The target is NTP pyrophosphatase (non-canonical NTP hydrolase) from Nocardiopsis.

Target sequence: MPNPDTPTPEVVAELFARMGIDDQGPRECIAFLAEEVGELAKATRTGDLPGVAEEIGDVGILLHRIALLHGIDLDEAVRAKADLRRARYDAEHAEG

Starting nanobody, numbered sequentially along the chain: QVQLVESGGGLVQAGGSLRLSCAASESTSSLYYMGWFRQAPGPEREFVATISISDGTTYYRNSVKGRFTISRDNAKNTVYLQMNNMKPEDTAVYYCAAGTKGSSLWPEDYQYWGQGTQVTVSS

Predicted starting complex, target first:
């Protein structure tokens, strides 16, 4: 088991290396991500709450892997984008 | 219940070729994908190749790309693994697997497994 303090990107990198799929490129990983999004959609539609949690985990794993392959910190990217969207919303609704 | 039967394993010299077959006992129409995993002496089965039953899309472990080809014969409910330019590190028990989930990557998502066929590559 990985050390619980290990950053998520390192956990994901170790998993892919252990499974022998760490040489899969971004295109393959997007296809894998699409599969997991489909499973998440199915679990949501059928009310399978444990399945939703499992598929959220798989989606997260694949998204972190894609970010890693591009040299992107996923949390930073999400926070930066959320800040941009919030600022744009506030500017559009600043009329008093 | 789907039963999977592998055949085609054996001994081959480095640089040689083998073709594995995996026959399903029933129609594969309820399956999302079929594929191959392998296990050398050591901890876990490793992914080798998989093929989508619906559209024929294939995925490969990078160490076998260009050397191994997975293919399917719908009329026979059979999946093949053509293994060319084989290396000693390909030595393993090869397992056919089939899944009813839409996830092709994780061995835990495969519900049906064959008994395995030994492949040995001598130097």
């Amino acid at each position: 088991m990985p050390n619980p303090d290990t950053p998520t990107p390192e956990v994901v990198a170790e998993l892919f290396a252990r499974m022998g799929i760490d040489d899969q490129g971004p295109r393959e990983c997007i296809a894998f991500l699409a599969e997991e999004v489909g499973e998440l959609a199915k679990a949501t539609r059928t009310g399978d709450l444990p399945g939703v949690a499992e598929e959220i985990g798989d989606v997260g794993i694949l998204l972190h892997r894609i970010a890693l392959l591009h040299g992107i910190d996923l949390d930073e990217a999400v926070r930066a984008k959320a800040d941009l969207r919030r600022a744009r919303y506030d500017a559009e609704h600043a009329e008093g | 219940q789907v039963q999977l039967v592998e055949s085609g394993g054996g001994l081959v010299q480095a640089g040689g070729s083998l073709r594995l077959s995996c026959a399903a006992s029933e129609s594969t129409s309820s399956l999302y994908y079929m594929g191959w995993f392998r296990q050398a002496p050591g901890p876990e089965r490793e992914f080798v190749a998989t093929i989508s039953i619906s559209d024929g899309t294939t995925y490969y472990r990078n160490s076998v790309k260009g050397r191994f080809t997975i293919s399917r014969d719908n009329a026979k409910n059979t999946v093949y693994l053509q293994m060319n330019n084989m290396k000693p590190e390909d030595t393993a028990v090869y397992y056919c697997a089939a899944g009813t989930k839409g996830s092709s990557l994780w061995p835990e998502d495969y519900q049906y497994w064959g008994q395995g066929t030994q492949v040995t590559v001598s130097s």

All structures and binding outcomes here are computational estimates, and none has been measured.

## Mutant 1

With p.Tyr32Val/p.Ser103Gly/p.Leu105Lys, computed binding goes down relative to the starting parent. In the parent's CDR3, Ser103 hydrogen-bonds to target Glu36 and Leu105 rests against target Ile21, Phe32 and Leu62, while CDR1's Tyr32 only grazes the target. The mutant cannot be placed reliably, but removing a hydroxyl and putting a charge into a hydrophobic patch are both plausible costs.

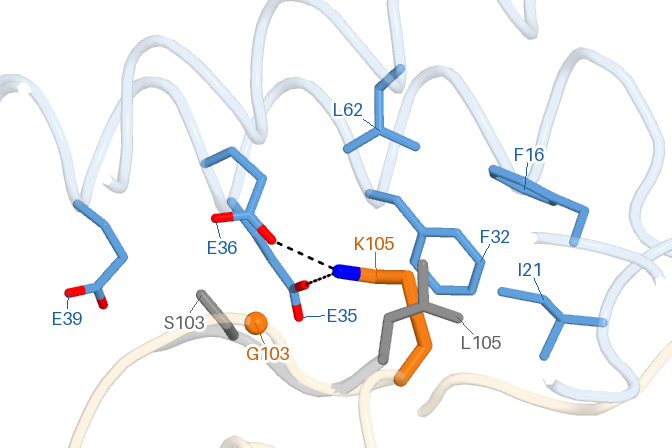
Edits p.Leu105Lys/p.Ser103Gly near target Ile21, Phe32, Glu36 and Leu62, with old side chains gray, new ones orange and target residues blue. The close-ups each come from a single predicted structure, whose polar contacts are dashed; the description keeps to bonds found in a majority of the models.

## Mutant 2

The pair p.Ser104Gly/p.Leu105Tyr is predicted to weaken binding, and its pose is uncertain. Glycine lacks the hydroxyl that CDR3's Ser104 offers target Glu35, and tyrosine may be too bulky or polar for leucine's patch. Their effects cannot be separated here.

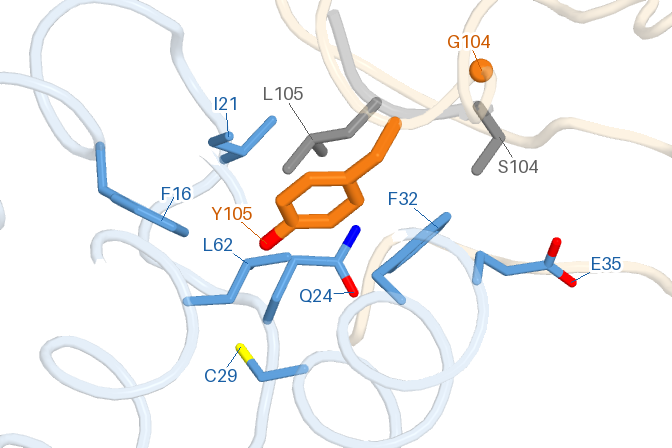
Edits p.Leu105Tyr/p.Ser104Gly near target Ile21, Phe32 and Glu35.

## Mutant 3

For p.Tyr59Met/p.Gly102Ile/p.Asp109Arg, predicted affinity increases, and this becomes the parent. CDR3's Asp109 sits near the like charges of target Glu36 and Asp58, whereas arginine forms salt bridges with both, plus Glu54 and Glu55. Ile102 keeps the backbone hydrogen bond to target Glu39 and adds packing against Gly38 and Glu39. In CDR2, Met59 retains target Phe32 and trades Ala31 for Gln24. Turning repulsion into attraction is an appealing explanation, although all three edits may contribute.

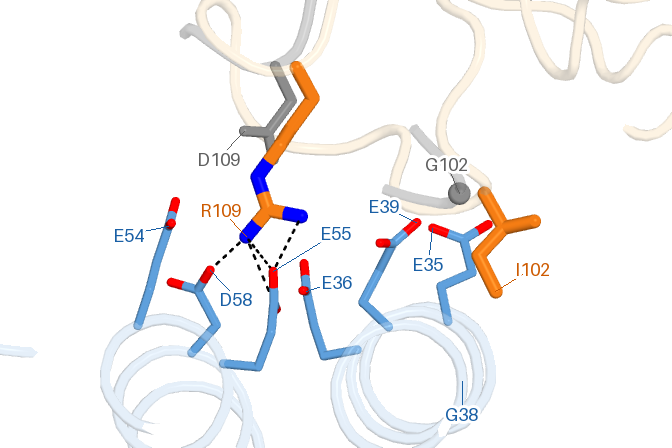
Edits p.Asp109Arg/p.Gly102Ile among target Glu36, Gly38, Glu39, Glu54, Glu55 and Asp58.

## Mutant 4

The p.Leu105Met/p.Arg109Ala mutant underperforms in silico and has no dependable pose. Alanine cannot make Arg109's salt bridges to the target's acidic cluster. Methionine stays hydrophobic, but is more flexible than the leucine lying against target Met19, Ile21 and Phe32.

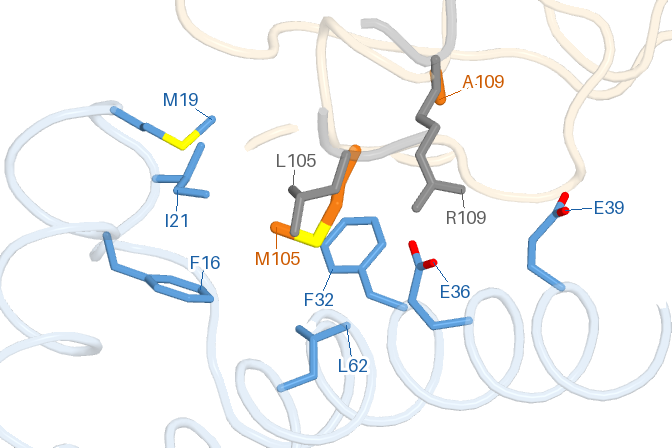
Edits p.Leu105Met/p.Arg109Ala near target Met19, Phe32 and Glu36.

## Mutant 5

Computed binding goes down with p.Lys101Ala/p.Ser103Thr, and the docking is unresolved. Alanine removes a positive CDR3 side chain lying along target Glu39. Threonine keeps a hydroxyl, but its extra methyl might crowd the spot where Ser103 hydrogen-bonds to target Glu36 and, through its backbone, Glu39.

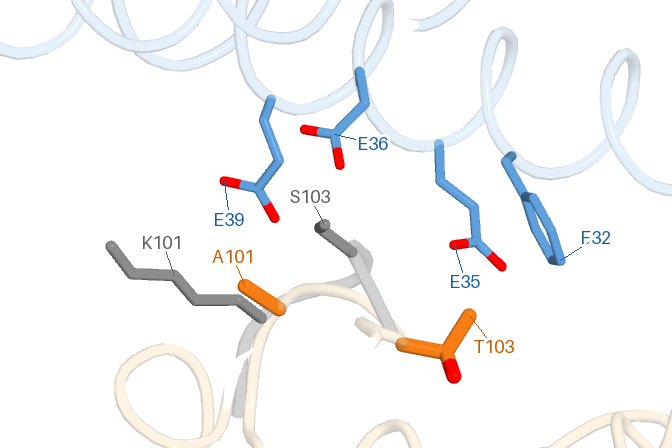
Edits p.Ser103Thr/p.Lys101Ala laid onto the parent's pose, beside target Glu36 and Glu39.

## Mutant 6

With p.Ser103Ala/p.Ser104Asp/p.Arg109Lys, predicted affinity decreases sharply, leaving no trustworthy pose. Alanine drops the hydroxyl that bonds to target Glu36, and aspartate brings negative charge to a position facing target Glu35. Lysine preserves the charge at 109, but may bridge several carboxylates less well than arginine's broad guanidinium group.

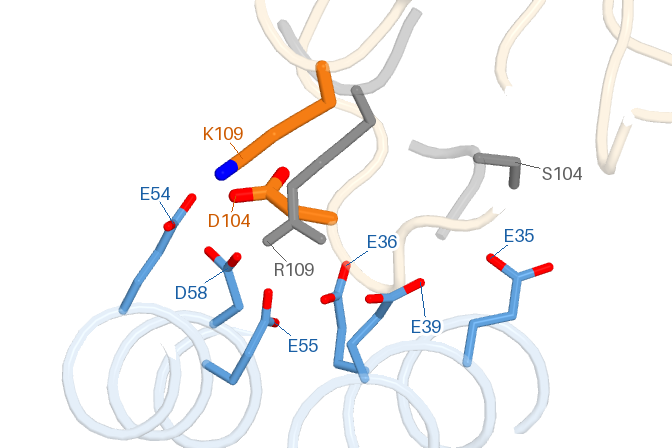
Edits p.Arg109Lys/p.Ser104Asp laid onto the parent's pose, near target Glu35, Glu36, Glu55 and Asp58.

## Mutant 7

The combination p.Ser103Arg/p.Ser104His/p.Trp106Ile is predicted to be very harmful. In the parent, CDR3's Trp106 touches target Leu15, Met19 and Ile61 and hydrogen-bonds to Glu36 and Asp58. Isoleucine offers neither its flat surface nor its donor, and both serines give way to much larger residues. With no reliable pose, poor fit is only an inference.

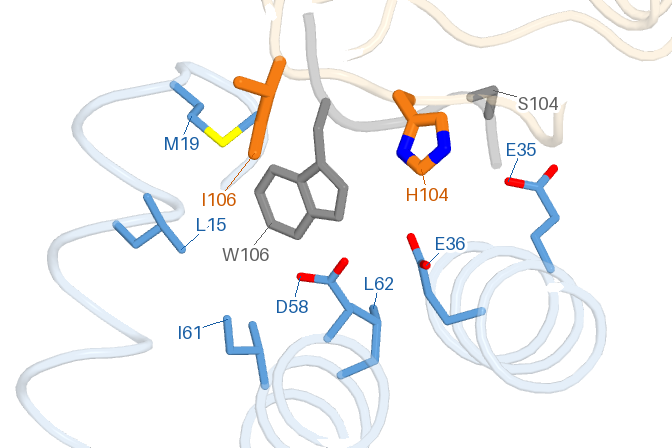
Edits p.Trp106Ile/p.Ser104His laid onto the parent's pose, near target Leu15, Met19, Glu35 and Ile61.

## Mutant 8

Computed binding goes down steeply for p.Ser103Val/p.Arg109Tyr, and the model settles on no clear pose. Valine cannot make serine's side-chain bond to target Glu36, and neutral tyrosine cannot form salt bridges. Both edits strip away partners for the target's carboxylates.

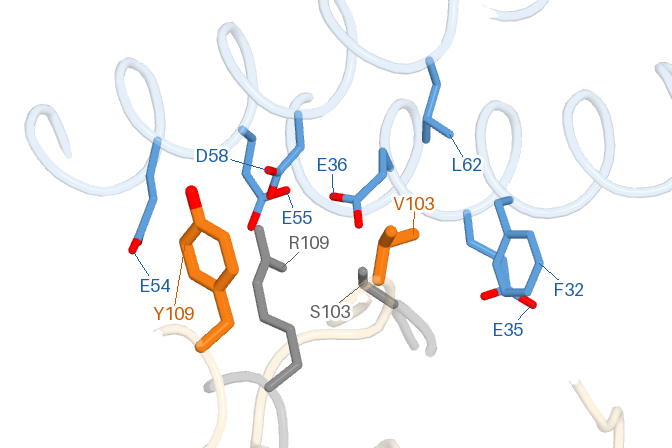
Edits p.Ser103Val/p.Arg109Tyr near target Glu36, Glu54, Glu55 and Asp58.

## Mutant 9

The p.Gly99Thr/p.Lys101Arg mutant outperforms its parent in silico and replaces it. Where the parent's Lys101 only lies against target Glu39, arginine also forms salt bridges with Glu39 and Glu55, though binder Ser103 loses its backbone bond to Glu39. CDR3 position 99 makes no lasting contact either way. The bridges probably help, but threonine could also act through loop shape.

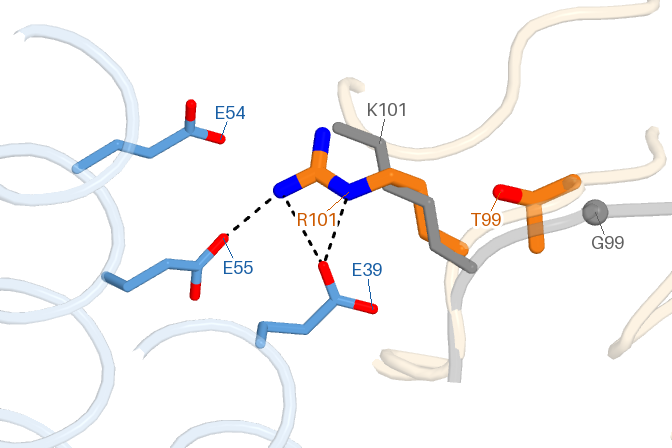
Edits p.Lys101Arg/p.Gly99Thr near target Glu39, Glu54 and Glu55.

## Mutant 10

Together, p.Ser103His/p.Trp106His are predicted to weaken binding greatly, and the pose is uncertain. Histidine may be too large for serine's place by target Glu36, yet too small and polar to cover target Leu15, Met19 and Ile61 as tryptophan does.

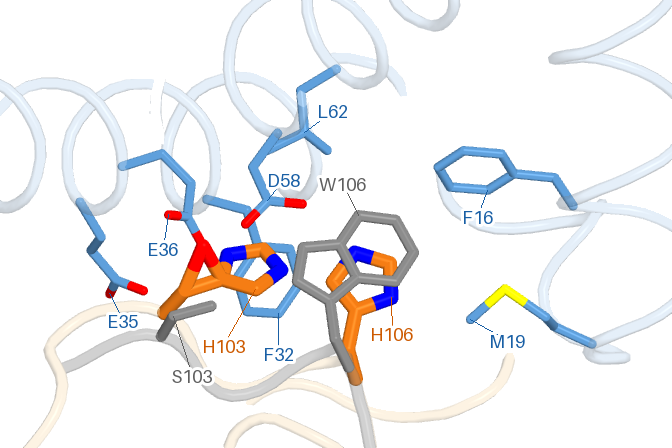
Edits p.Trp106His/p.Ser103His near target Met19, Glu36 and Asp58.

## Mutant 11

Predicted affinity decreases with p.Ile102Thr/p.Ser103Val/p.Leu105Met. Thr102 gains a hydrogen bond to target Glu39 but gives up isoleucine's packing. Val103 touches target Glu35 and Glu36 without serine's hydrogen bond, and Met105 exchanges target Leu62 for Ile21. Binder Trp106 also loses its bond to target Asp58. The new contacts apparently fail to repay these losses.

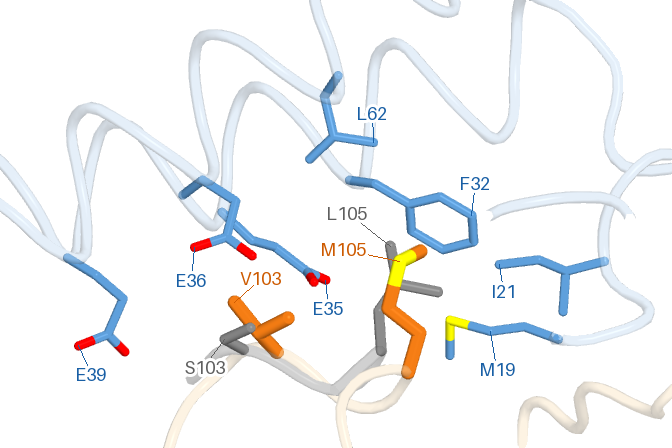
Edits p.Leu105Met/p.Ser103Val near target Ile21, Phe32, Glu36 and Leu62.

## Mutant 12

The p.Ser104Pro/p.Leu105Met mutant underperforms by a wide margin in silico and cannot be docked with confidence. Ser104 bonds to target Glu35 through both backbone and side chain. Proline has no hydroxyl or amide hydrogen and restricts the loop, which may compound any disturbance from methionine at target Phe32 and Leu62.

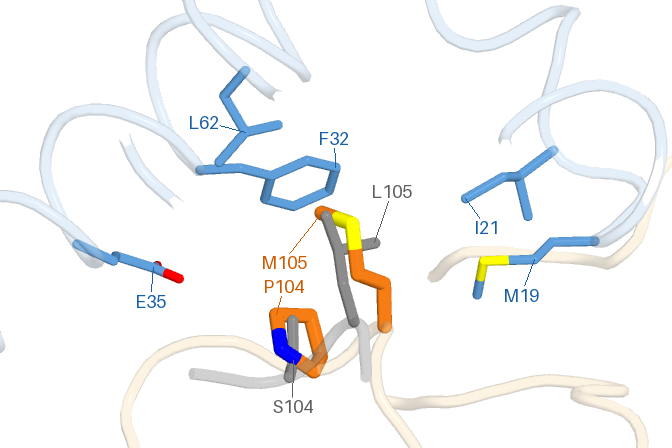
Edits p.Leu105Met/p.Ser104Pro near target Phe32, Glu35 and Leu62.

## Mutant 13

With p.Ile102Trp/p.Ser104Lys/p.Leu105His, computed binding goes down. Lys104 replaces serine's hydrogen bonds to target Glu35 with a salt bridge, and Trp102 shifts its packing from target Glu39 to Glu35. His105 bonds to target Glu36 but leaves Leu62, while binder Tyr33 stops leaning on Glu35. An added salt bridge need not help when the surrounding packing changes.

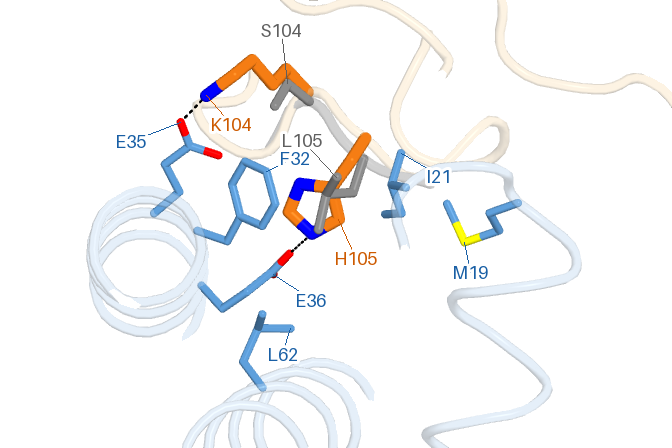
Edits p.Leu105His/p.Ser104Lys near target Phe32, Glu35, Glu36 and Leu62.

## Mutant 14

For p.Tyr33Arg/p.Ser103Tyr/p.Leu105Ile, predicted affinity decreases markedly, with no credible pose. CDR1's Tyr33 touches and hydrogen-bonds to target Glu35, so arginine suits the charge but sacrifices the ring. Tyrosine may overfill position 103, and isoleucine's earlier branching may fit target Phe32 and Leu62 less well.

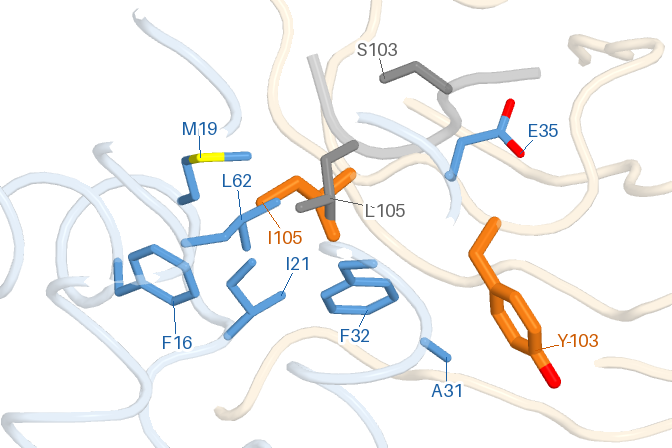
Edits p.Leu105Ile/p.Ser103Tyr near target Phe32, Glu35 and Leu62.

## Mutant 15

The set p.Tyr32Asn/p.Ser104Gly/p.Trp106Phe is predicted to strengthen binding and is carried forward. Phe106 lacks tryptophan's hydrogen bonds and leaves target Leu15 and Ile61, but nestles against Met19, Glu36, Asp58 and Leu62. Gly104 merely brushes target Glu35, and binder position 32 has no stable contact before or after. Nearby, binder Ile102 reaches Glu35, Arg109 touches Glu39, and Ser103 regains its backbone bond to Glu39.

The loop may settle better with smaller residues. Since Gly104 is tolerated here, tyrosine at 105 becomes the likelier problem in mutant 2.

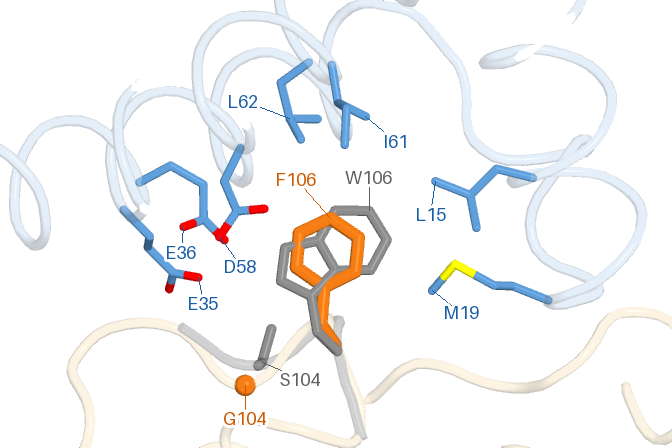
Edits p.Trp106Phe/p.Ser104Gly near target Met19, Glu35, Asp58 and Leu62.

## Mutant 16

Computed binding goes up with p.Thr28Ile/p.Pro107Ile, making this the parent. Neither position, in CDR1 and CDR3 respectively, holds a persistent target contact before or after. Binder Ser103 newly touches target Glu35, but the contacts do not really explain the gain.

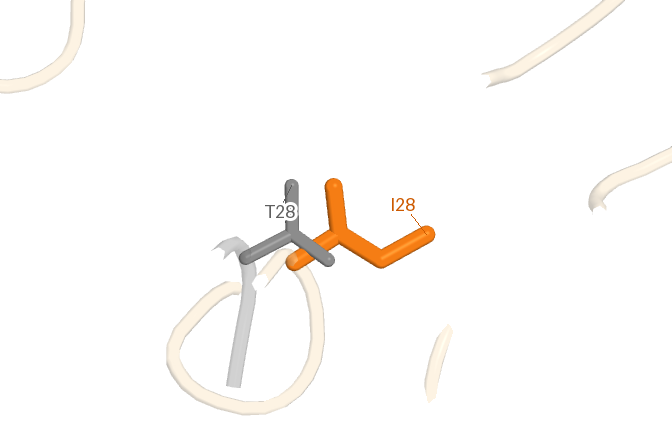
Edit p.Thr28Ile, with no target residue close enough to draw.

## Mutant 17

The edits p.Arg101Tyr/p.Ser103Asn/p.Phe106Tyr are predicted to be strongly harmful, and the pose is unresolved. Tyr101 cannot keep arginine's salt bridges to target Glu39 and Glu55. Asparagine enlarges position 103, and Tyr106 adds a hydroxyl that may fit poorly where the ring meets target Met19 and Leu62.

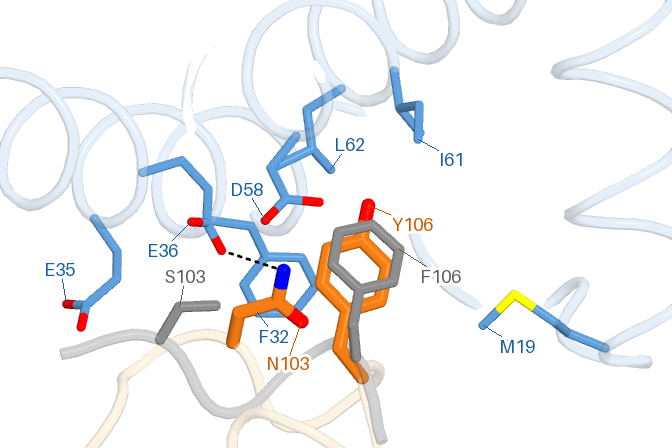
Edits p.Phe106Tyr/p.Ser103Asn near target Met19, Glu36, Asp58 and Leu62.

## Mutant 18

With p.Met59Tyr/p.Ile102Leu/p.Arg109Gln, predicted affinity decreases greatly. Gln109 makes a hydrogen bond to target Glu36 in place of salt bridges to Glu36, Glu55 and Asp58. Leu102 loses target Glu35, Tyr59 swaps target Ile21 and Gln24 for Glu28, and binder Phe106 slips off Glu36. The lost charge is a likely contributor, though it is not tested alone.

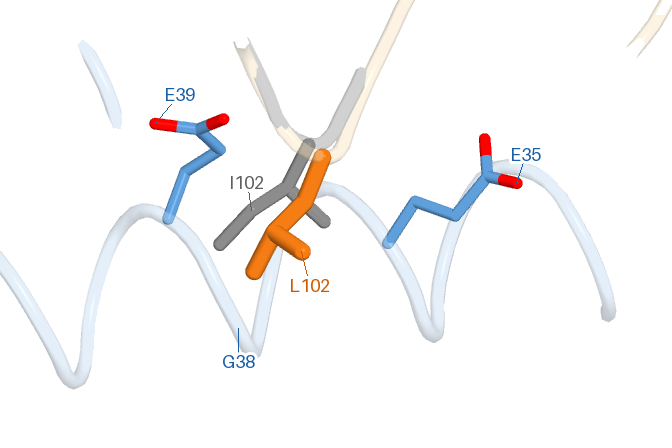
Edit p.Ile102Leu beside target Glu35, Gly38 and Glu39.

## What the predictions favor

The best design overall is mutant 16, which combines the edits of mutants 3, 9, 15 and 16. It has a confidently modelled interface and far outperforms the starting nanobody in silico.

Final sequence: QVQLVESGGGLVQAGGSLRLSCAASESISSLNYMGWFRQAPGPEREFVATISISDGTTMYRNSVKGRFTISRDNAKNTVYLQMNNMKPEDTAVYYCAATTRISGLFIERYQYWGQGTQVTVSS

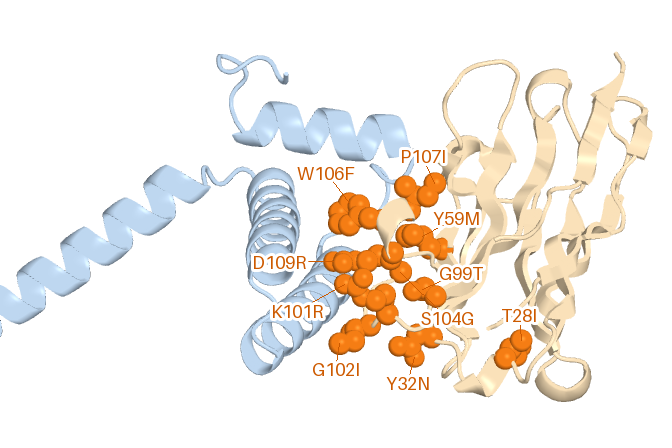
The final complex, with the target pale blue, the binder pale orange and side chains that differ from the start as orange spheres.

The target offers acidic helical surfaces beside a hydrophobic patch. For the acids, the predictions favor arginine at binder position 109, facing target Glu36, Glu55 and Asp58, and at 101, facing Glu39 and Glu55. Between them they favor isoleucine at 102, serine at 103 to bond with target Glu36, and a small residue at 104, preferably alongside the other edits of mutant 15 if it is glycine.

For the patch around target Met19, Phe32 and Leu62, they favor binder Leu105 and a hydrophobic aromatic at 106, phenylalanine in the best design. Binder Met59 and Phe47 cover target Ile21, Tyr33 holds target Glu35, and framework Arg61, Asn62 and Lys65 engage the target from Arg18 to Asp23.

The predictions argue against acidic residues near the target's carboxylates, against giving up either arginine, and against proline at 104. Every mutant that replaces Ser103 or Leu105 loses predicted affinity, even when the swap is conservative. Because edits always come in groups, these preferences are inferred from recurring patterns.